# Antibody side chains against a cytosolic protein

Our target is a cytosolic protein, or possibly one domain of it: MAKRINNQSIVGDILNQIIKTNKLESGLNQVSVIDAWKNLMGNGVNNYTRSVSLRNNILYVELTSSVLREELSYGKDKIIKMINEELGKEVVKDVVLR

Our starting antibody Fv is: VH: EVQLVQSGAEVKKPGASVKVSCKASGYTFTHYTYHWVRQAPGQGLEWIGGINPLVDQTFYRRKFQGRVTMTADTSTSTVYMELSSLRSEDTAVYYCARAEIFPFTLDYWGQGTLVTVSS VL: DVQVTQSPSSLSASVGDRVTITCRSSESLLPELGGNLLSWYLHKPGKAPQLLIYEASNRASGVPDRFSGSGSGTDFTLTISSLQPEDFATYYCQQGDKLPLTFGQGTKVEIK

Backbone model:
């Protein structure tokens, strides 16, 4: 399809492309971080993980065991490092265990 | 095949230290915690402590706090237990065992390492 | 600390006998989700302990059907329906819910 030539139309197309790219990247990061958690943690932790989500570069993990939550709390920085290494980029900046 | 292979028997004098190794193979090392359990002659099983290599955290039974150090080397999939200031009461077979990070079911055990403390 | 206490401390039995060993925990071992976090082990002199039962009632891989576990909360039972020559050993229960990990004192099953 032919593009509109005027400057107002071109700016609108660029803004829409930026928004679409950011939404796609956010959605892909969400899926990738869930998979990284599963691979990093193994069956025991995953059996006690109710949910994993990424919001504003913060990984939220809902755990069903307070013992497990306390155990993992000692290594948040190492968990962040390992997840970002699995992803190949700096996606996660903090982890919240709840 | 999951395996935990321990270092050989040790004979020590009172006041010395001993370091026992346990090499893991056949699975993802950091998916598990590693625990040391001993059995003295005529006694039951006694948990000494454990290590979580994923988060670099150790946990020791209070009785051994200050005398035991547990370490892990992820590059060789090996855990170590060092027990210092040995006494005759520390004569035992020392086992390493793995558990999931949670729950703490000891599903595979090493063959055991006899440590004899005698003057 | 969670204490686990076994009964009896020893017993004598013949091949073919039904054997029952009990384990009592000072605290409930029911997790928020999943089964009770009590394990049973078999231990013979000169060998490593062997996991028999996990989460109170699940047989570990390769464990014969004659071994069964039952119980919930604080009271647990290991049953050997028909004792075999290879079953003469010491049996331990272990709670896996909290640190420190704790074992029962053991039950020695001897040939009569």
């Amino acid at each position: 399809m032919a593009k509109r030539i005027n400057n107002q139309s071109i700016v609108g197309d660029i803004l829409n492309q930026i928004i679409k790219t950011n939404k796609l990247e956010s959605g892909l990061n969400q899926v990738s971080v869930i998979d990284a958690w599963k691979n990093l943690m193994g069956n025991g932790v995953n059996n006690y993980t109710r949910s994993v989500s990424l919001r504003n570069n913060i990984l939220y993990v809902e755990l069903t065991s307070s013992v497990l939550r306390e155990e993992l709390s000692y290594g948040k920085d190492k968990i962040i490092k390992m997840i970002n290494e699995e992803l190949g980029k700096e996606v996660v900046k903090d982890v919240v265990l709840r | 095949e999951v395996q935990l292979v321990q270092s050989g028997a040790e004979v020590k004098k009172p006041g010395a230290s001993v370091k026992v190794s346990c090499k893991a193979s056949g699975y993802t090392f950091t998916h598990y915690t590693y625990h040391w359990v001993r059995q003295a002659p005529g006694q039951g099983l006694e948990w000494i402590g454990g290590i979580n290599p994923l988060v670099d955290q150790t946990f020791y039974r209070r009785k051994f706090q200050g005398r035991v150090t547990m370490t892990a080397d992820t590059s060789t999939s090996t855990v170590y237990m060092e027990l210092s200031s040995l006494r005759s009461e520390d004569t035992a077979v020392y086992y390493c065992a793995r558990a999931e990070i949670f729950p703490f079911t000891l599903d595979y055990w090493g063959q055991g390492t006899l440590v004899t403390v005698s003057s | 600390d969670v204490q686990v206490t076994q009964s009896p401390s020893s017993l004598s039995a013949s091949v073919g006998d039904r054997v029952t060993i009990t384990c009592r925990s000072s605290e409930s071992l029911l997790p928020e989700l999943g089964g009770n976090l009590l394990s049973w082990y078999l231990h013979k002199p000169g060998k490593a302990p062997q996991l028999l039962i996990y989460e109170a009632s699940n047989r570990a891989s390769g464990v014969p059907d004659r071994f069964s576990g039952s119980g919930s909360g604080t009271d647990f039972t290991l049953t050997i329906s028909s004792l075999q020559p290879e079953d003469f050993a010491t049996y331990y229960c272990q709670q896996g819910d909290k640190l420190p990990l704790t074992f029962g004192q053991g039950t020695k099953v001897e040939i009569k």

Every structure and every verdict on binding here comes from prediction, and none has been measured.

## CDR-H1 and CDR-H2

We begin with H:H31K/H:V55H, which is predicted to bind more weakly than the starting design, our first template. (H: and L: mark the antibody's heavy and light chains, each numbered sequentially; target residues have no prefix.) In the template, H:His31 hydrogen-bonds to the backbone of Asn39 and Leu40, while H:Val55 nestles against Leu72, Gly75 and Ile79. The candidate cannot be placed reliably on the target, and we cannot single out either mutation.

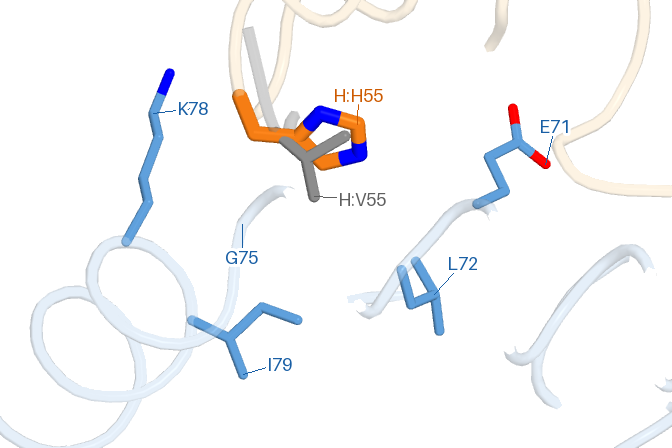
H:V55H overlaid on the template's pose near Leu72, Gly75 and Ile79, with the old side chain gray, the new one orange and target residues blue. Each close-up shows one of several predicted models, with close polar atoms joined by dashes; the text follows the consensus of the predictions, so the two can differ.

Next comes H:N52Y/H:V55K, with much weaker predicted binding. H:Asn52 normally hydrogen-bonds to Glu71. A bulky ring there, or a charge in the greasy surroundings of H:Val55, could be disruptive, but the modelled complex is too uncertain to tell us.

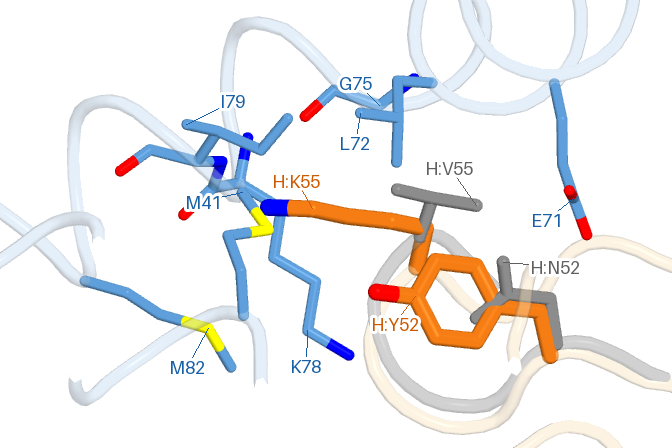
H:N52Y/H:V55K overlaid on the template's pose, near Glu71, Leu72, Gly75 and Ile79.

Now take H:Q57H, which is predicted to bind much more tightly. The glutamine in CDR-H2 simply rests against Tyr74. Histidine keeps that contact and also reaches Glu71, lying against it and forming a hydrogen bond. Around it, H:Asn52 settles against Glu71 and H:Val55 against Tyr74, while H:Phe104 loses touch with Glu71. A compact polar ring seems well suited to serving an acid and an aromatic neighbour together. This candidate becomes the template.

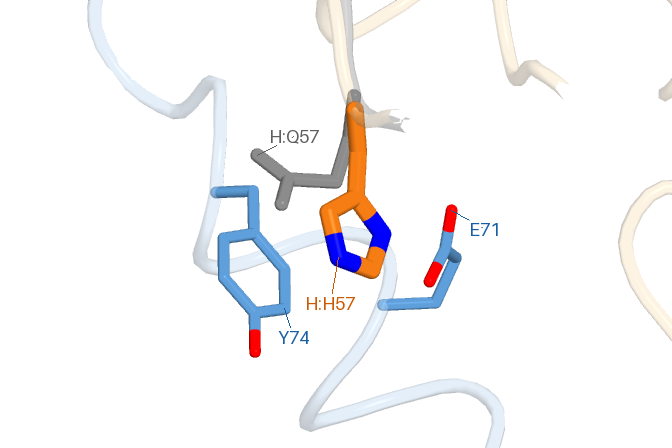
H:Q57H beside the target's Glu71 and Tyr74.

With H:H31F, predicted binding is about the same, so we keep the histidine. Phenylalanine gives up this CDR-H1 position's hydrogen bonds to the target backbone and lies across Leu40, Met41 and Gly42, while H:Leu54 loses contact with Met41. The ring's packing may offset the lost polar interactions.

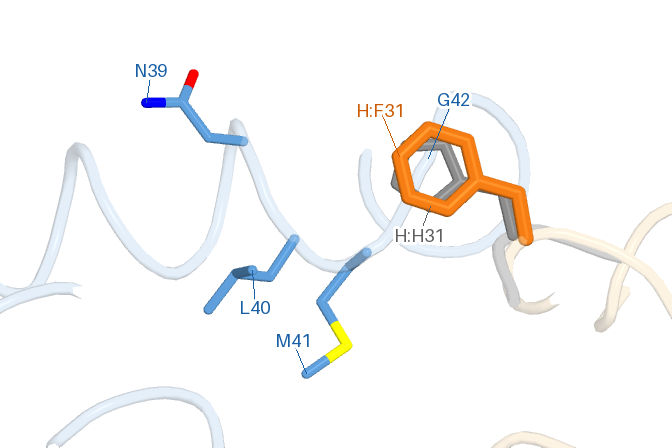
H:H31F with Asn39, Leu40, Met41 and Gly42.

The candidate carrying H:N52K is expected to bind far more weakly. Asparagine both touches and hydrogen-bonds to Glu71, and you might think lysine a natural partner for that acid. Yet no dependable binding arrangement emerges, perhaps because the longer side chain does not fit.

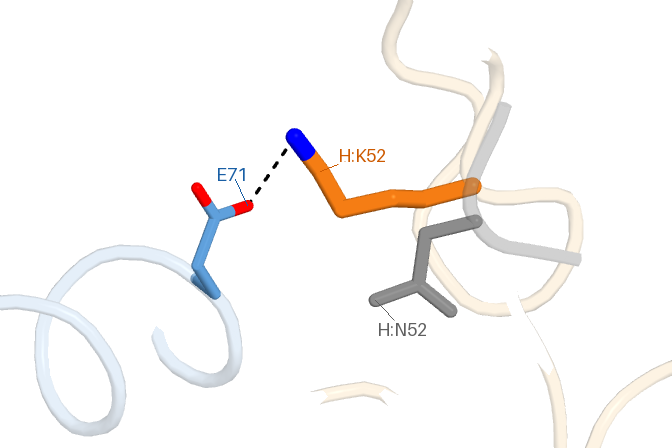
H:N52K and the target's Glu71.

What about H:N52R? Predicted binding is again far weaker. Arginine does form a salt bridge with Glu71, in place of the asparagine's hydrogen bond, but H:His57 no longer lies against that glutamate. Together with the lysine result, this suggests that a short polar side chain matters more here than an opposite charge. H:Asn52 stays.

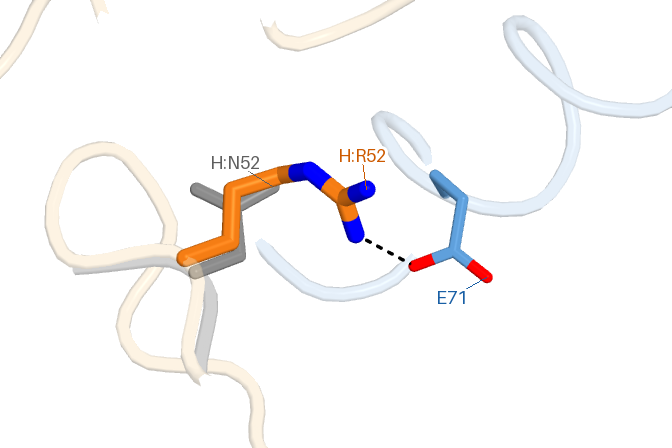
H:N52R beside the target's Glu71.

## CDR-L1 and CDR-H3 around Tyr48

Moving to the light chain, L:P31D is predicted to tighten binding. The proline in CDR-L1 has no consistent contact with the target, whereas aspartate meets Tyr48. A carboxylate is a plausible partner for a tyrosine hydroxyl, and removing proline may also let the loop adjust. We carry this mutation forward in the template.

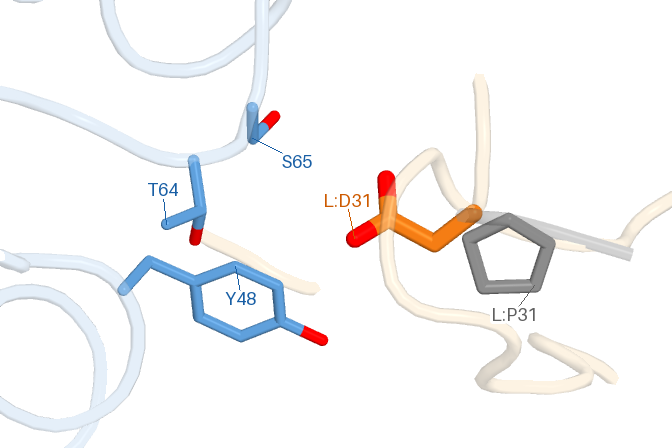
L:P31D with Tyr48, Thr64 and Ser65.

In CDR-H3, H:F102V gives much weaker computed binding. Phenylalanine spreads across Tyr48, Ser65, Val67 and Leu68. Valine still touches the hydrophobic members of that group but loses Ser65. The contact list changes little, so the likely explanation is that a small branched side chain fills this space far less completely than a ring.

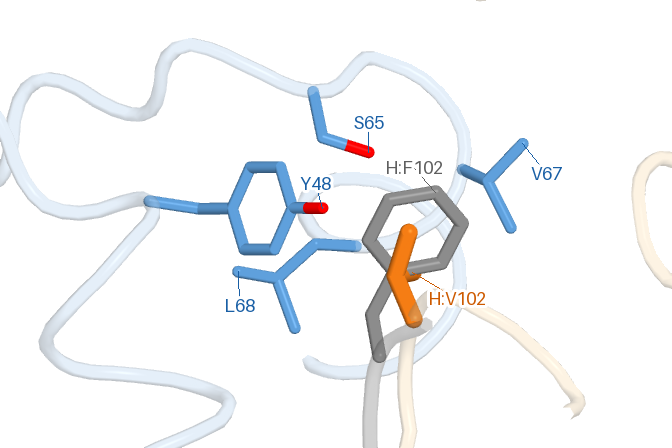
H:F102V among Tyr48, Ser65, Val67 and Leu68.

L:E32D leaves predicted binding essentially unchanged. In this template the glutamate only grazes Thr64, Ser65 and Ser66. The shorter aspartate keeps the charge and rests on Thr64, with no evident benefit, so we retain L:Glu32.

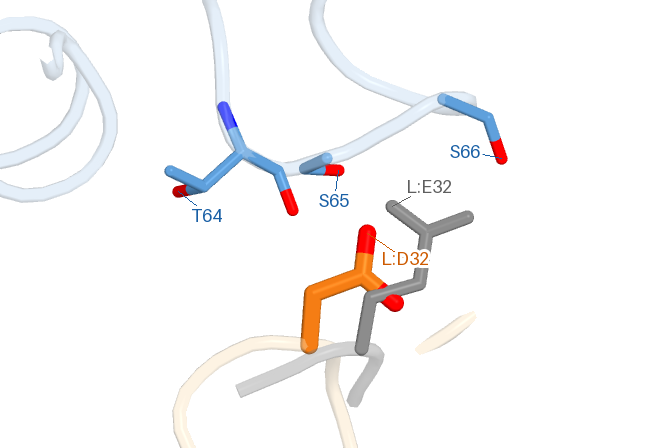
L:E32D near Thr64, Ser65 and Ser66.

## Across the heavy-chain loops

Back in CDR-H1, H:H31Y is predicted to bind about as tightly as the template. Tyrosine keeps the hydrogen bond to the Asn39 backbone, drops the one to Leu40, and covers the stretch from Asn39 to Gly42. As with phenylalanine, one ring appears able to stand in for another. The template is unchanged.

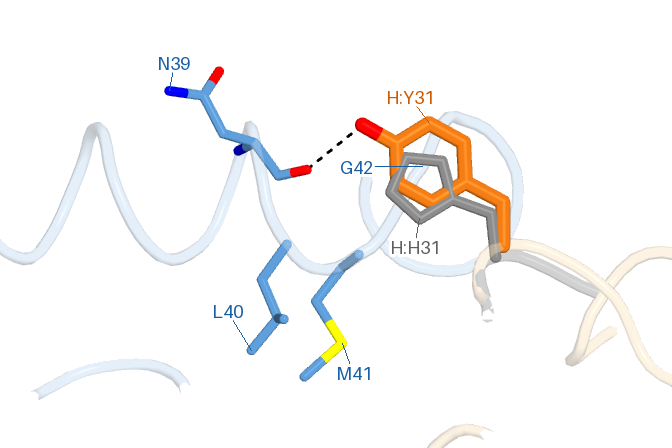
H:H31Y alongside Asn39, Leu40, Met41 and Gly42.

For H:F102Y, the prediction is much the same binding as before. Tyrosine meets Tyr48, Ser65, Val67 and Leu68, just as phenylalanine does. Its hydroxyl seems to be tolerated without adding anything, and we keep H:Phe102.

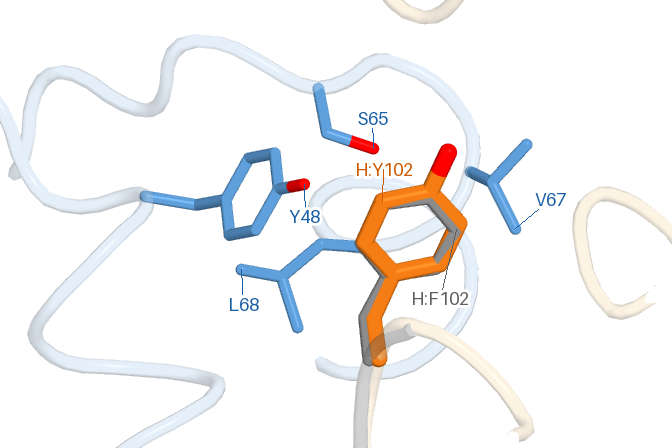
H:F102Y among Tyr48, Ser65, Val67 and Leu68.

Now a pair, H:H57P/L:L33T, which is expected to bind far more weakly. It removes the histidine that engages Glu71 and Tyr74, along with the leucine that touches Thr64. Proline cannot supply histidine's hydrogen bond and may distort CDR-H2. However, we have no trustworthy complex to inspect, and neither mutation is tested alone.

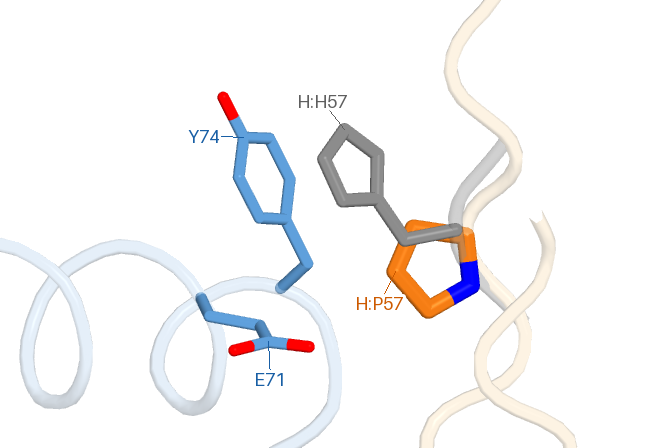
H:H57P with the target's Glu71 and Tyr74.

H:V55L weakens predicted binding. In the current template, valine sits against Leu72, Tyr74 and Gly75. Leucine trades Tyr74 for Glu71 and Ile79, and the hydrogen bond from the H:Pro53 backbone to Lys78 disappears. The extra bulk may nudge the loop out of position, so touching more residues need not mean a better fit.

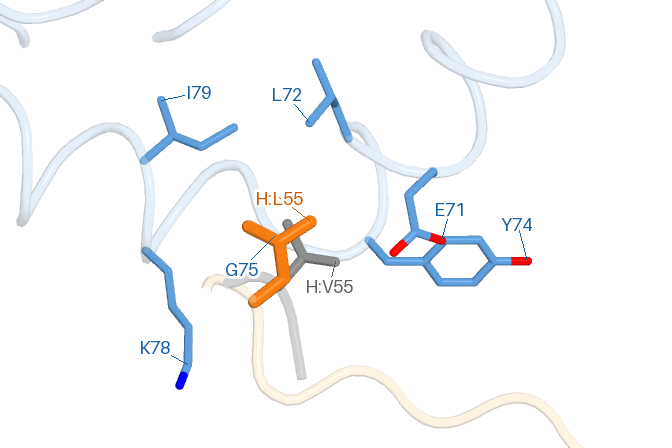
H:V55L with Glu71, Leu72, Tyr74, Gly75, Lys78 and Ile79.

With H:H31A, the antibody is predicted to bind much more weakly. Alanine loses the hydrogen bonds to the Asn39 and Leu40 backbone and scarcely reaches Leu40, Met41 or Gly42. Recall that phenylalanine also lacks those bonds, at no apparent cost. We can infer that the surface a ring covers is what counts here.

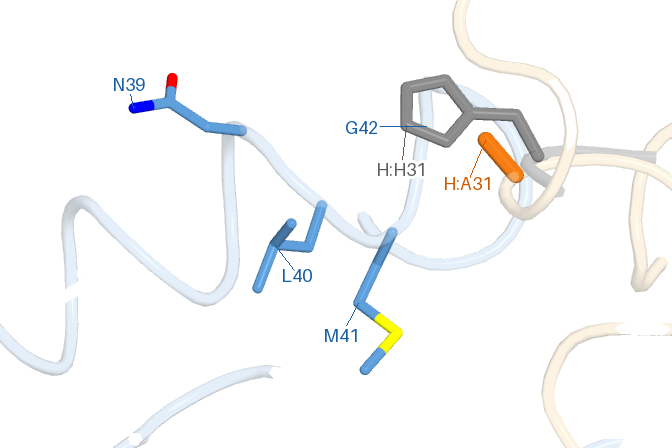
H:H31A near Asn39, Leu40, Met41 and Gly42.

Consider H:H57R, for which modelled binding is far weaker. Arginine stays against Tyr74 and forms a salt bridge with Glu71, replacing histidine's hydrogen bond and close fit. Meanwhile H:Asn52 loses its hydrogen bond to Glu71, and H:Val55 loses Tyr74. As at H:Asn52, a long cation seems to reach the acid at its neighbours' expense. None of these heavy-chain candidates replaces the template.

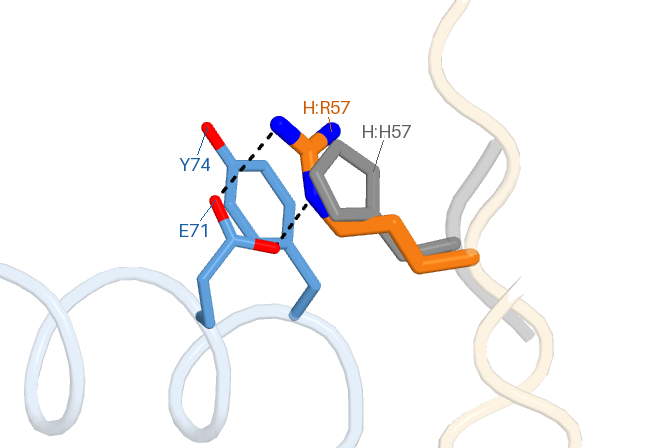
H:H57R beside Glu71 and Tyr74.

## Light-chain and heavy-chain loops together

The combination L:L33K/L:D97L is predicted to bind more tightly. Where L:Leu33 touches only Thr64, lysine keeps that contact, lies along Tyr48 and hydrogen-bonds to the Asn47 backbone. That suits a long hydrocarbon stem with a polar tip. In CDR-L3, L:Asp97 and its leucine replacement both merely brush Val67. The visible gains are at the lysine, but removing the acid could matter too, so the credit belongs to the pair. Both enter the template.

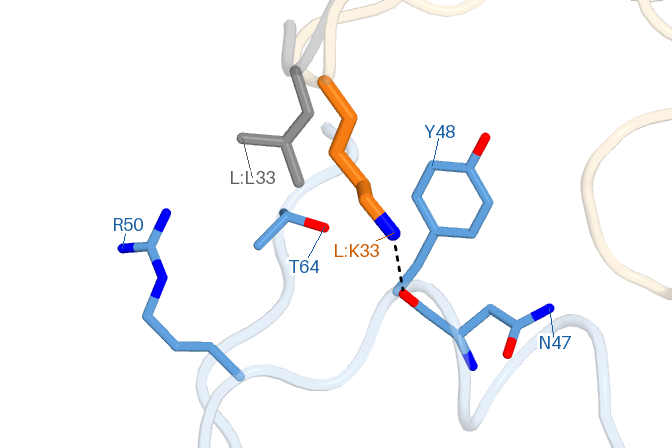
L:L33K with Asn47, Tyr48, Arg50 and Thr64.

H:I101A/L:E32S comes out with weaker predicted binding and is set aside. H:Ile101 leans on Val45, while alanine hardly reaches Val45 or Leu68. In this template L:Glu32 hydrogen-bonds to the backbone and side chain of Ser66; serine bonds to the Thr64 backbone instead. H:Leu54 picks up Leu40, apparently without compensating. Either shortened side chain, or both, could be responsible.

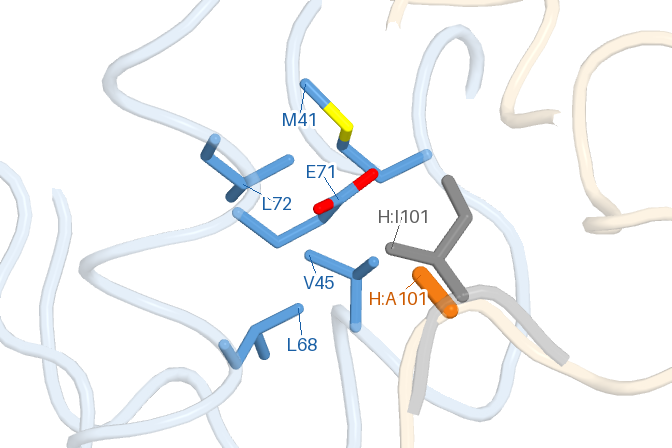
H:I101A with Met41, Val45, Leu68, Glu71 and Leu72.

H:D56G/H:F102Y makes no appreciable difference to predicted binding, and the template stands. Tyrosine again preserves the phenylalanine's contacts. Glycine gives up the aspartate's salt bridge and close contact with Lys78, the H:Pro53 backbone loses its bond to that lysine, and L:Asp31 stops resting on Tyr48, while H:Leu54 gains Leu40. The contacts do not explain why those losses cost so little.

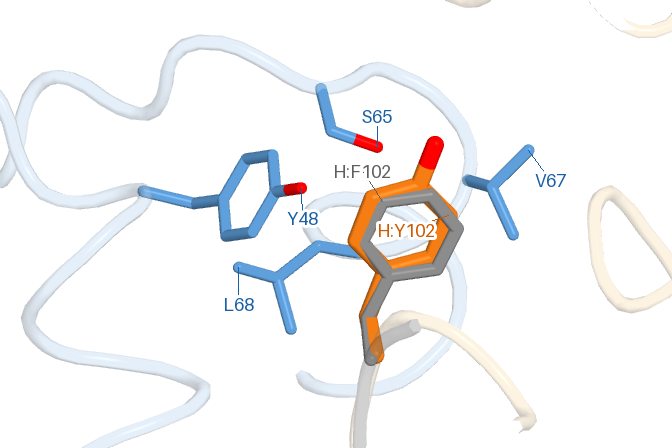
H:F102Y with the target's Tyr48, Ser65, Val67 and Leu68.

## The whole interface

The best design overall carries H:Q57H/L:P31D/L:L33K/L:D97L. It is predicted to bind much more tightly than the start, with a confidently modelled interface.

Here is its sequence: VH: EVQLVQSGAEVKKPGASVKVSCKASGYTFTHYTYHWVRQAPGQGLEWIGGINPLVDHTFYRRKFQGRVTMTADTSTSTVYMELSSLRSEDTAVYYCARAEIFPFTLDYWGQGTLVTVSS VL: DVQVTQSPSSLSASVGDRVTITCRSSESLLDEKGGNLLSWYLHKPGKAPQLLIYEASNRASGVPDRFSGSGSGTDFTLTISSLQPEDFATYYCQQGLKLPLTFGQGTKVEIK

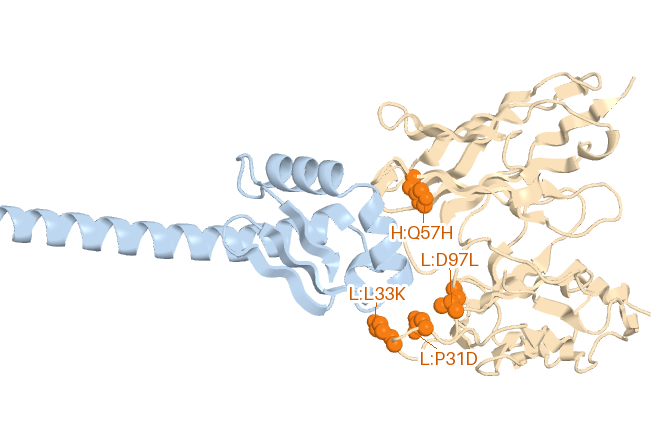
The final complex, with the target pale blue, the antibody pale orange and side chains that differ from the start as orange spheres.

So what does this target want? At Glu71 and Tyr74, the predictions favor compact hydrogen-bonding partners, H:Asn52 and H:His57. Beside them, the patch around Leu72 and Gly75 prefers the small hydrophobic H:Val55 to leucine.

They also favor rings at two sites. Histidine, phenylalanine or tyrosine serves at H:31, over Met41 and Gly42, and phenylalanine or tyrosine serves at H:102, against Tyr48, Val67 and Leu68.

On the light chain, the preferred arrangement engages Tyr48 with L:Asp31, which hydrogen-bonds to it in the final model, and with L:Lys33, tested only alongside L:Leu97. H:Ile101 and L:Glu32 are worth keeping, although that evidence also comes from a pair. The salt bridge from H:Asp56 looks dispensable, at least alongside H:F102Y.

As for what to avoid, the predictions argue against replacing the rings at H:31 or H:102 with small side chains, enlarging H:Val55, or aiming long positive side chains at Glu71. Even when a salt bridge forms there, neighbouring contacts are lost and predicted binding is much weaker.